The target was a type II toxin-antitoxin system HicA family toxin from Haloferacales.

Target sequence: MSGPPRDFSGREIVSVLSSFGYRKDRQRGSHAIMKYTNPDTNEVRTVTVPLHDRVKIGTLQSIAEQCGADDFDAWCRWIDEHR

Starting antibody Fv, numbered sequentially along each chain: VH: QVQLQESGPGLVKPSETLSLTCTVSGGSISSSVLVWGWIRQPPGKGLEWIGSIYQLFITYYNPSLKSRVTISVDTSKNQFSLKMNSMTAADTAVYYCARGEFRRDSSRKGRSYSVFDYWGQGTLVTVSS VL: QSALTQPPSVSGAPGQRVAISCTGSSANIAARKYVHWYQQLPRTAPKLLIYGSSNRPSGVPDRFSGSQSGTSASLVITGLQPEDEADYFCQSYDSSLSGYVFGTGTKVTVL

The two are predicted to dock like this:
Amino acid sequence: MSGPPRDFSGREIVSVLSSFGYRKDRQRGSHAIMKYTNPDTNEVRTVTVPLHDRVKIGTLQSIAEQCGADDFDAWCRWIDEHR
Amino acid sequence: QVQLQESGPGLVKPSETLSLTCTVSGGSISSSVLVWGWIRQPPGKGLEWIGSIYQLFITYYNPSLKSRVTISVDTSKNQFSLKMNSMTAADTAVYYCARGEFRRDSSRKGRSYSVFDYWGQGTLVTVSS
Amino acid sequence: QSALTQPPSVSGAPGQRVAISCTGSSANIAARKYVHWYQQLPRTAPKLLIYGSSNRPSGVPDRFSGSQSGTSASLVITGLQPEDEADYFCQSYDSSLSGYVFGTGTKVTVL
């Protein structure tokens, strides 16, 4: 009935991104730098994920946007389904 | 064995919106090494790529169609969809969905590509008054 | 709109060799983009025939071969057989369109 859960840790997000072709390129302080290379273009998509136990909603929206998602609820359902 | 099947109306009136769905069986639509595409073929003519969706969210569209096309994924149903606005007689075609799989070129390090290795049977969409 | 150029038709007698050219541009074939080939039998969906310019999927006979050089690719069928009568399409990625481009198609006729 209500929308998808939005209570995710940074580690959960990194795990889902890793299983979907991102690699952890490096860690910068408390942030993981996740990279995906498009095999057709060689373009690199970079997603920065804070490794907090509870990622704030505004930051989740930013992460989803960096992933190319236009629908934040759909992105949250995807994270929840694969965490 | 992965299988793709298109579904949707076979007849659409001019100016209306086409909605097609591709149901994937024998594999998960959520795979990280796959891209999902829509291709069409007007009767007696060649193949035209409509658009593709990578990683469930990243879309690319044929520039000639971009203003009126949307591709989306429904992971709960293992389906992806095509929506095309403002249909005209020129849009009459067989519409195919297809799976693109990423491949690495072992002989040329750092090189890769995607290729449509599975196609649906196609569905004819006629645009007529 | 951009398309890869193929001859409209080629023909040969059984056992002969036919070749199908696929000509593109620096935005696709010459820009390190691979070429794939699809066979389309009448009233059927395309099937992958050659991928990565020269690789054959399992089940495709070795009389089919592909190559790529410069702005062009070629599909060669040796030992032409009646069942090879079909339409053949090349396809590549085009960096200027951020998308895929298909060839104009070639009908192979077996005489």
């Amino acid at each position: 009935m209500s929308g998808p859960p939005r209570d995710f840790s940074g580690r959960e997000i990194v795990s889902v991104l890793s299983s979907f072709g991102y690699r952890k390129d490096r860690q910068r302080g408390s942030h993981a730098i996740m990279k995906y290379t498009n095999p057709d273009t060689n373009e690199v998509r970079t997603v920065t994920v804070p490794l907090h136990d509870r990622v704030k909603i505004g930051t989740l929206q930013s992460i989803a946007e960096q992933c190319g998602a236009d629908d934040f609820d759909a992105w949250c359902r995807w994270i929840d389904e694969h965490r | 064995q992965v299988q793709l099947q298109e579904s949707g109306p076979g007849l659409v009136k001019p100016s209306e919106t086409l909605s097609l769905t591709c149901t994937v069986s024998g594999g998960s639509i959520s795979s990280s090494v796959l891209v999902w595409g829509w291709i069409r073929q007007p009767p007696g003519k060649g193949l035209e790529w409509i658009g593709s969706i990578y990683q469930l969210f990243i879309t690319y569209y044929n520039p000639s169609l971009k203003s009126r096309v949307t591709i989306s994924v429904d992971t709960s149903k293992n389906q992806f969809s095509l929506k095309m606005n403002s249909m005209t007689a020129a849009d009459t075609a067989v519409y195919y969905c297809a799976r693109g799989e990423f491949r690495r070129d072992s002989s040329r390090k750092g090189r890769s590509y995607s290729v449509f290795d599975y196609w649906g049977q196609g569905t004819l969409v006629t645009v007529s008054s | 709109q951009s398309a890869l150029t193929q001859p409209p038709s080629v023909s040969g007698a059984p056992g002969q060799r036919v070749a199908i050219s696929c000509t593109g541009s620096s935005a696709n074939i010459a820009a390190r983009k691979y070429v794939h080939w699809y066979q389309q039998l009448p009233r059927t969906a395309p099937k992958l025939l050659i991928y990565g310019s020269s690789n054959r999927p399992s089940g495709v006979p070795d009389r089919f071969s592909g190559s790529q050089s410069g702005t062009s690719a070629s599909l060669v069928i040796t030992g032409l057989q009646p069942e090879d009568e079909a339409d053949y399409f090349c396809q590549s990625y085009d960096s200027s369109l951020s998308g895929y481009v298909f060839g104009t198609g070639t009908k192979v006729t077996v005489l």

Nothing was tested at the bench: all structures and changes in binding were model predictions.

## Candidate 1

Three heavy-chain edits, S to T at position 30, Y to N at position 54 and Y to D at position 60, sent computed binding sharply down. In the starting design, S30 had rested on target F20, Y54 had hydrogen-bonded to target D40, and Y60 had grazed target N38 and E43. No reliable pose emerged, and the loss could not be assigned to one edit.

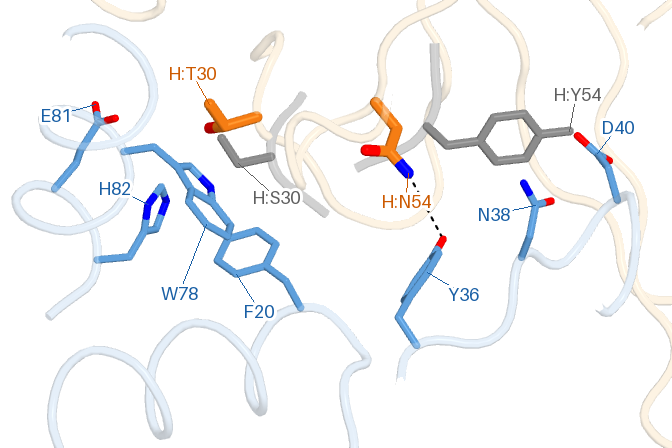
Heavy-chain S to T at position 30 and Y to N at position 54, old side chains gray and new ones orange, with target residues including F20 and D40 in blue. Throughout, dashed lines are the polar contacts of just the one model drawn; the text goes by what most predictions agree on, which may be fewer bonds.

## Candidate 2

With L to I at heavy-chain position 56, computed binding went up. The leucine, in CDR-H2, had packed against target W78, whereas isoleucine reached both W78 and F20. Branching closer to the backbone probably fitted this aromatic pair better. This candidate became the running best.

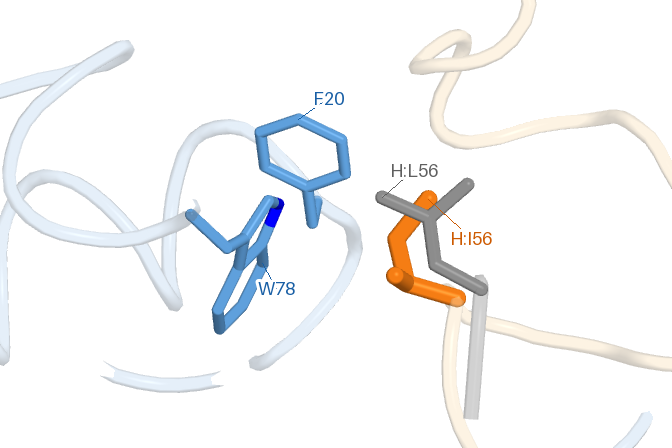
Heavy-chain L to I at position 56, with target F20 and W78.

## Candidate 3

Pairing heavy-chain I to V at position 56 with F to I at position 102 left computed binding about level. V56 still touched target F20 and W78, and I102 in CDR-H3 still touched target P39, suggesting that both sites accepted other hydrophobic shapes. Heavy-chain Y54 and I58 gained contacts with target P39 and Y36, respectively, without a net benefit. Neither edit was kept.

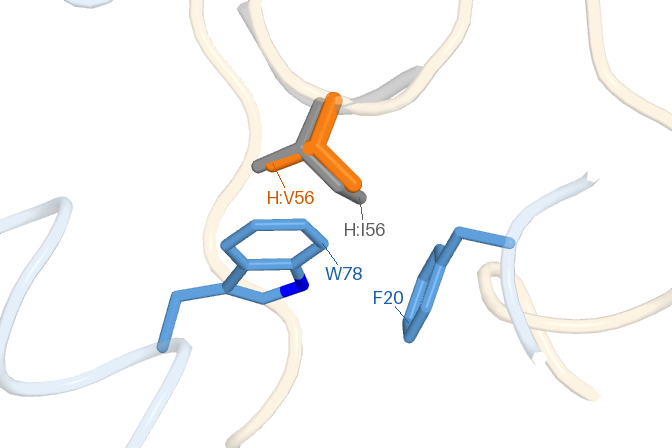
Heavy-chain I to V at position 56, with target F20 and W78.

## Candidate 4

The edit was Y to F at heavy-chain position 60, and computed binding fell steeply. In the running best, this CDR-H2 tyrosine hydrogen-bonded to target E43. Phenylalanine kept the ring but lacked the hydroxyl, and the antibody could no longer be placed with confidence, which pointed to an important role for that polar group.

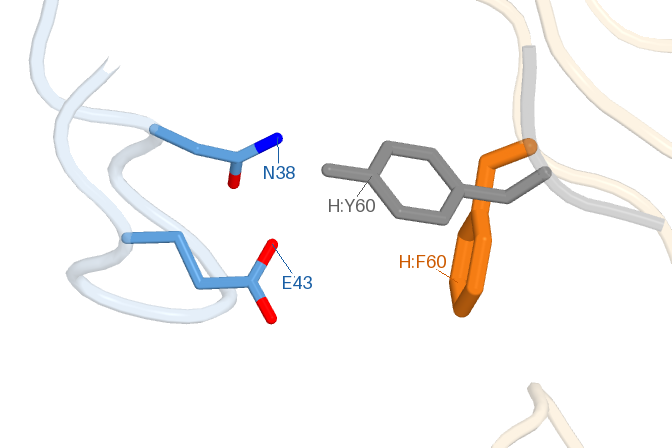
Heavy-chain Y to F at position 60, overlaid on the earlier pose with target N38 and E43.

## Candidate 5

Heavy-chain S to V at position 32, F to L at position 57 and I to A at position 58 together drove computed binding far down. S32 had contacted target F20, F57 had covered target G68, A69, W75 and W78, and I58 had leaned on target R45. Shrinking adjacent hydrophobic residues may have removed too much packing, but there was no dependable pose to check.

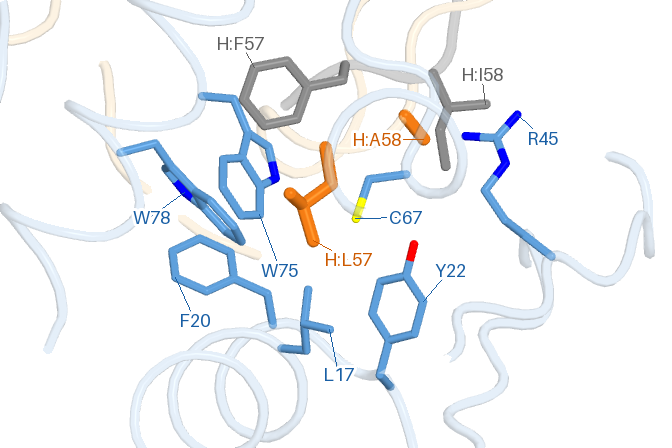
Heavy-chain F to L at position 57 and I to A at position 58, with target R45, W75 and W78.

## Candidate 6

This candidate combined heavy-chain F to Y at position 57 and Y to R at position 60 with light-chain Y to D at position 93. Computed binding dropped sharply, and the pose was uncertain. The edits added a hydroxyl near target W75 and W78, replaced the tyrosine bonded to target E43, and put a carboxylate where a ring had met target D40 and T41. Repulsion from D40 was one possible cause.

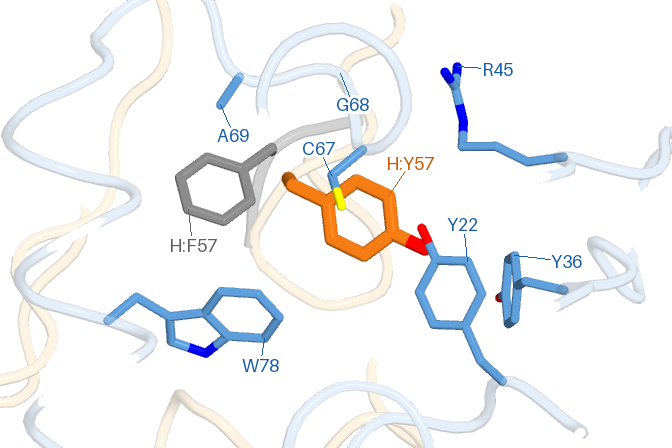
Heavy-chain F to Y at position 57, overlaid on the earlier pose with target G68, A69 and W78.

## Candidate 7

After Y to H at heavy-chain position 60, computed binding went down. The antibody adopted a different pose, with histidine against target F20 where tyrosine had bonded to target E43. Histidine can form hydrogen bonds, but it may have been too short to preserve this one.

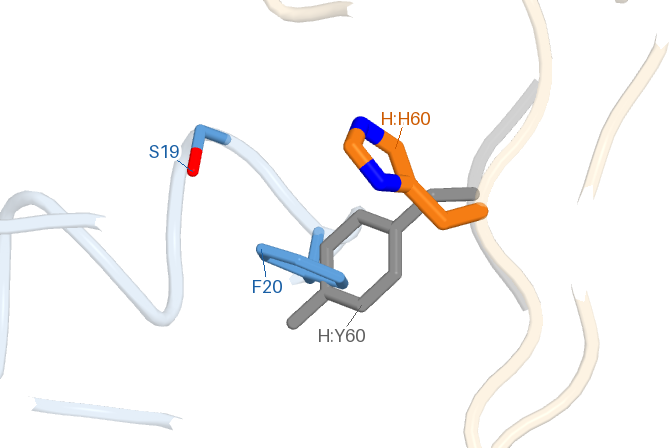
Heavy-chain Y to H at position 60, with the old binder overlaid on the new pose beside target S19 and F20.

## Candidate 8

On its own, Y to D at heavy-chain position 60 took computed binding far down. A short acidic side chain replaced the partner of target E43, itself acidic, and no trustworthy pose resulted. Taken with phenylalanine and histidine, this suggested that the site needed both tyrosine's reach and its hydroxyl.

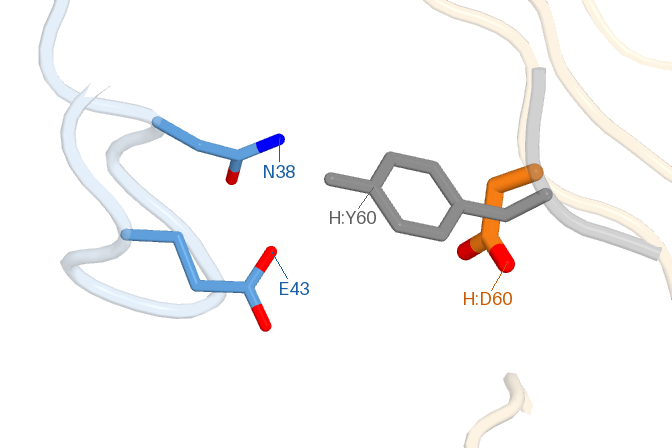
Heavy-chain Y to D at position 60, overlaid on the earlier pose with target N38 and E43.

## Candidate 9

The heavy-chain edits S to T at position 30, I to V at position 58 and F to Y at position 102 lowered computed binding. T30 touched target F20 and H82 but lacked serine's hydrogen bond to H82. V58 only brushed target R45 and C67, and neighbouring heavy-chain F57 lost target G68, while Y102 stayed on target P39. Either the missing bond or the looser packing could have been responsible.

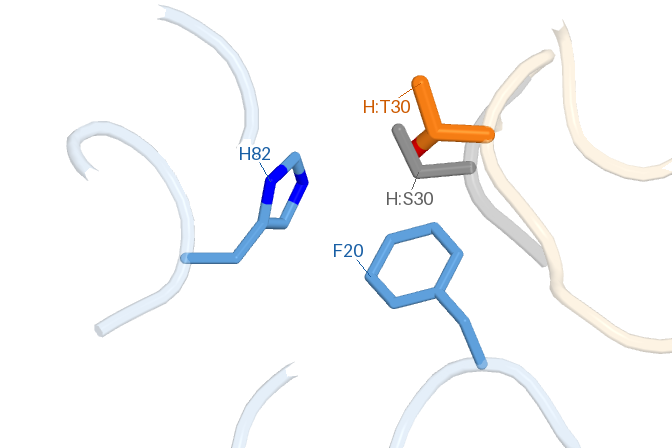
Heavy-chain S to T at position 30, with target F20 and H82.

## Candidate 10

With S to L at heavy-chain position 30, computed binding declined. Leucine preserved this CDR-H1 position's contact with target F20 but had no hydroxyl to bond to target H82. Threonine had lost the same bond, so serine's small size and geometry probably mattered too.

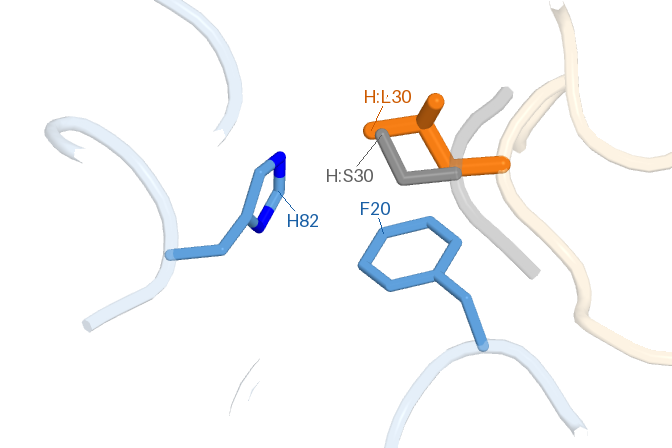
Heavy-chain S to L at position 30, with target F20 and H82.

## Candidate 11

Heavy-chain Y to G at position 54, I to Q at position 58 and S to P at position 112 brought a large fall in computed binding. Glycine removed a side chain that had packed against target N38 and bonded to D40. I58 had contacted target R45, and S112 had only skimmed target P39. Glycine and proline might also have disturbed their loops, though the pose was too uncertain to tell.

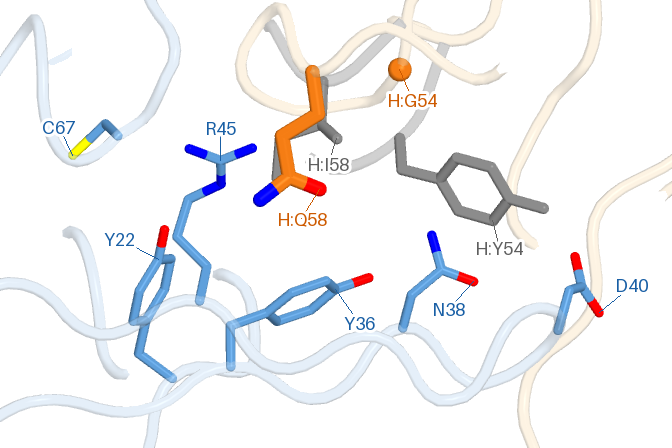
Heavy-chain I to Q at position 58 and Y to G at position 54, with target N38, D40 and R45.

## Candidate 12

Y to F at light-chain position 93 raised computed binding. The CDR-L3 ring lay against target D40 and T41 before and after, so its hydroxyl appeared dispensable. Heavy-chain I58 gained a contact with target Y36, but the local contacts did not explain the rise. The edit joined heavy-chain I56 in the running best.

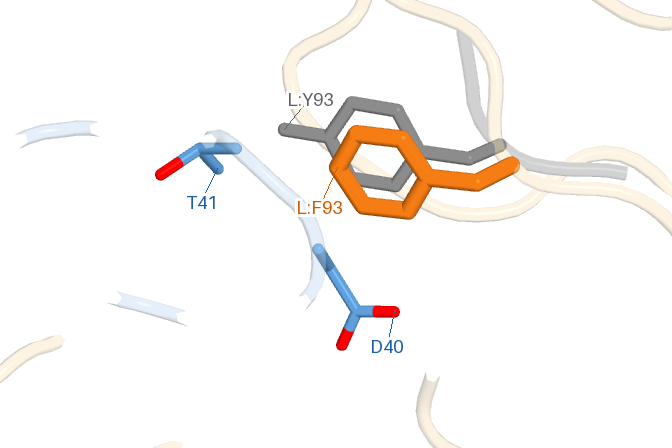
Light-chain Y to F at position 93, with target D40 and T41.

## Candidate 13

Heavy-chain F to L at position 57 and I to V at position 58 came with light-chain S to Q at position 98. Computed binding went up, and all three were carried forward. L57 kept target A69, W75 and W78 while giving up G68 and A74, and V58 moved from target Y36 and R45 to G68. Q98 lightly touched target T41 and E43, where serine had made no steady contact.

Elsewhere, heavy-chain Q55 exchanged a hydrogen bond to target Y36 for packing on F20 and a bond from its own backbone to W78. Light-chain K33 gained a bond to the backbone of target D40, while heavy-chain S30 and Y60 lost packing on target F20 and T41, respectively. Both heavy-chain edits had appeared in combinations that fared worse, so the gain may have depended on this wider resettling.

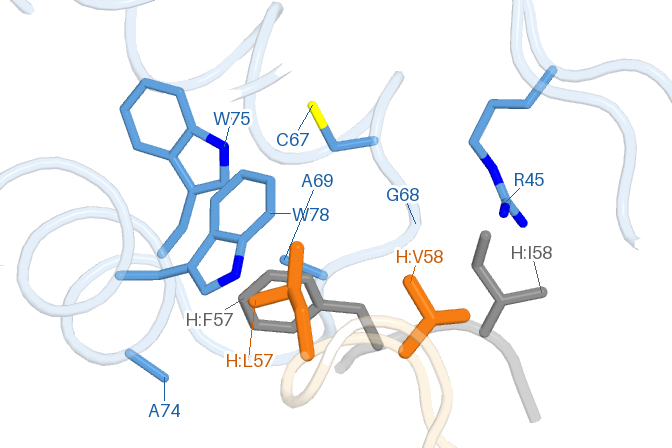
Heavy-chain F to L at position 57 and I to V at position 58, with target R45, G68, A69, W75 and W78.

## Candidate 14

After heavy-chain S to K at position 32, Q to L at position 55 and V to I at position 58, computed binding plunged. S32 had sat against target F20 and V58 against target G68. Leucine could not reproduce the bond from Q55 to the backbone of target F20, and lysine may have crowded the same area. Without a credible pose, these causes remained tentative.

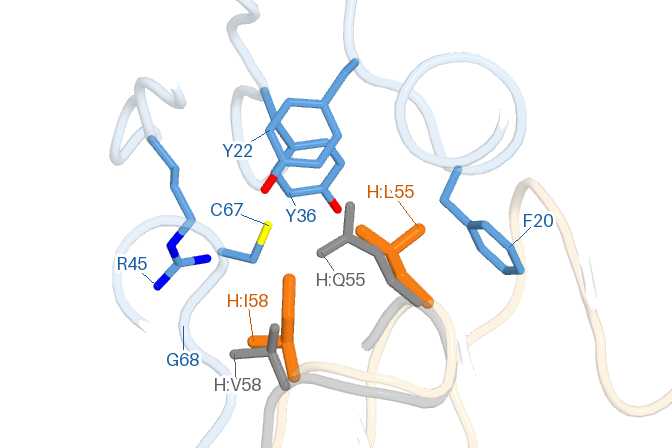
Heavy-chain Q to L at position 55 and V to I at position 58, overlaid on the earlier pose with target F20, Y36 and G68.

## Candidate 15

Two light-chain edits, K to R at position 33 and Y to N at position 100, moved computed binding up. R33 in CDR-L1 retained the bond to the backbone of target D40 and added one to N42, plausibly because its guanidinium group offered several donors. N100 gave up tyrosine's packing and hydrogen bond with target D40, while heavy-chain Y54 gained packing there. The edits entered the running best together, their separate effects unknown.

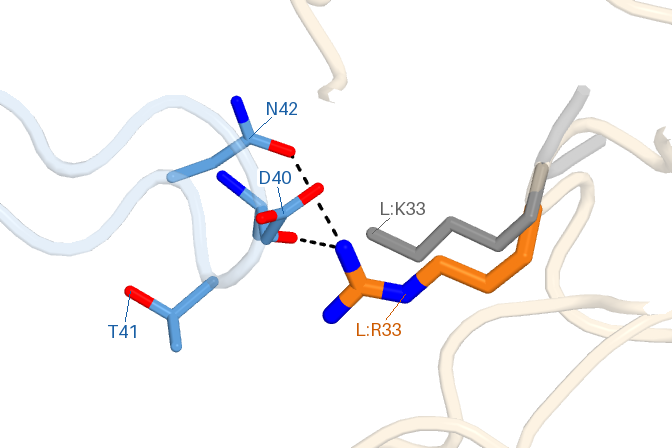
Light-chain K to R at position 33, with target D40, T41 and N42.

## Candidate 16

S to L at heavy-chain position 30 was tried again on the updated running best, and computed binding went far down. A hydrogen bond to target H82 became simple packing. The same bond had been lost in candidate 10, which supported its importance, although the contacts did not explain the larger penalty here.

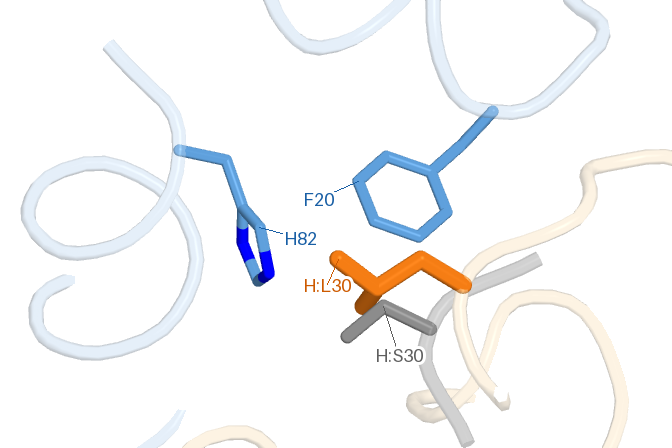
Heavy-chain S to L at position 30, with target F20 and H82.

## Candidate 17

Heavy-chain Y to V at position 54, F to Y at position 102 and Y to M at position 113 cut computed binding heavily. Y54 had lain along target N38, P39 and D40 and bonded to D40, a role that short, nonpolar valine was unlikely to fill. F102 had rested on target P39, and Y113 had just reached P39 and D40. No pose was reliable, and no edit was isolated.

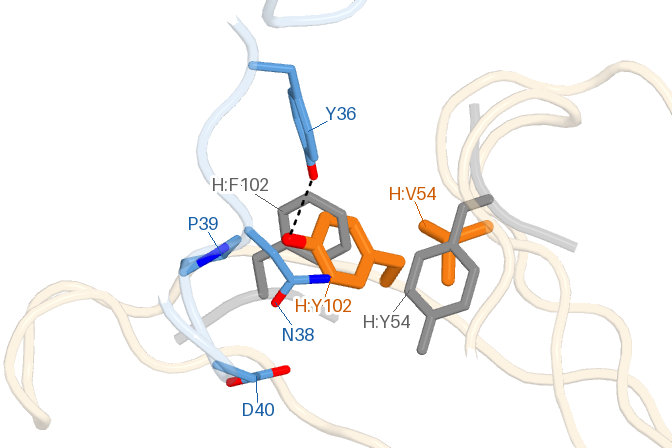
Heavy-chain Y to V at position 54 and F to Y at position 102, with target N38, P39 and D40.

## Candidate 18

With heavy-chain Y to W at position 54 and I to Y at position 56, computed binding dropped a long way. Tryptophan lacked tyrosine's hydroxyl for target D40, and the new tyrosine may have been too bulky for the space beside target F20 and W78. The prediction settled on no clear pose, and the running best stood.

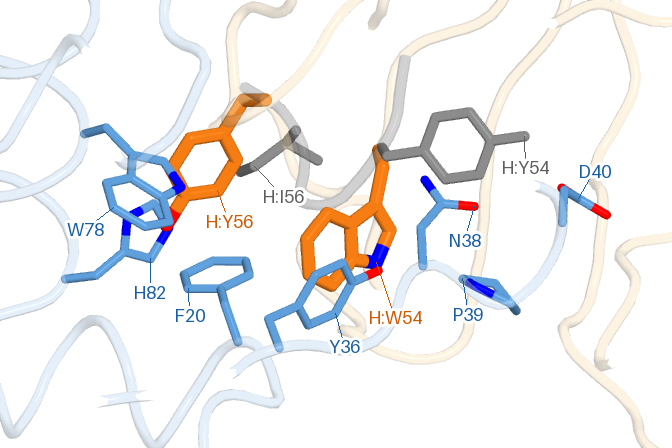
Heavy-chain Y to W at position 54 and I to Y at position 56, overlaid on the earlier pose with target F20, D40 and W78.

## The final design and the target's preferences

Candidate 15 was the overall best, with a confidently predicted interface and computed binding far above the start. It carried heavy-chain I56, L57 and V58, and light-chain R33, F93, Q98 and N100.

Final sequences: VH: QVQLQESGPGLVKPSETLSLTCTVSGGSISSSVLVWGWIRQPPGKGLEWIGSIYQILVTYYNPSLKSRVTISVDTSKNQFSLKMNSMTAADTAVYYCARGEFRRDSSRKGRSYSVFDYWGQGTLVTVSS VL: QSALTQPPSVSGAPGQRVAISCTGSSANIAARRYVHWYQQLPRTAPKLLIYGSSNRPSGVPDRFSGSQSGTSASLVITGLQPEDEADYFCQSFDSSLQGNVFGTGTKVTVL

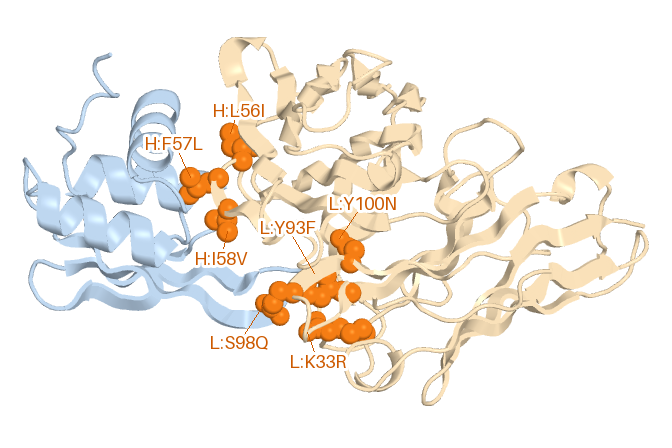
The final complex, with the target pale blue, the binder pale orange and side chains that differ from the start as orange spheres.

The predictions favored medium-sized hydrophobic side chains at heavy-chain positions 56 to 58, facing target F20, G68, A69, W75 and W78. Beside them, heavy-chain Q55 supplied hydrogen bonds and small S32 rested on target F20. The target loop from N38 to N42 suited a mix of donors and rings. Heavy-chain Y54 and S114 and light-chain R33 bonded to target D40, while heavy-chain F102 packed on target P39 and light-chain F93 on target D40 and T41.

Single edits gave the clearest support for keeping serine at heavy-chain position 30, bonded to target H82, and tyrosine at heavy-chain position 60, bonded to target E43 earlier and R45 in the final design. The predictions disfavored every replacement tried at those two positions. On the weaker evidence of combined edits, they also argued against replacing heavy-chain Y54 or Q55, crowding target F20, or placing an acidic residue beside target D40.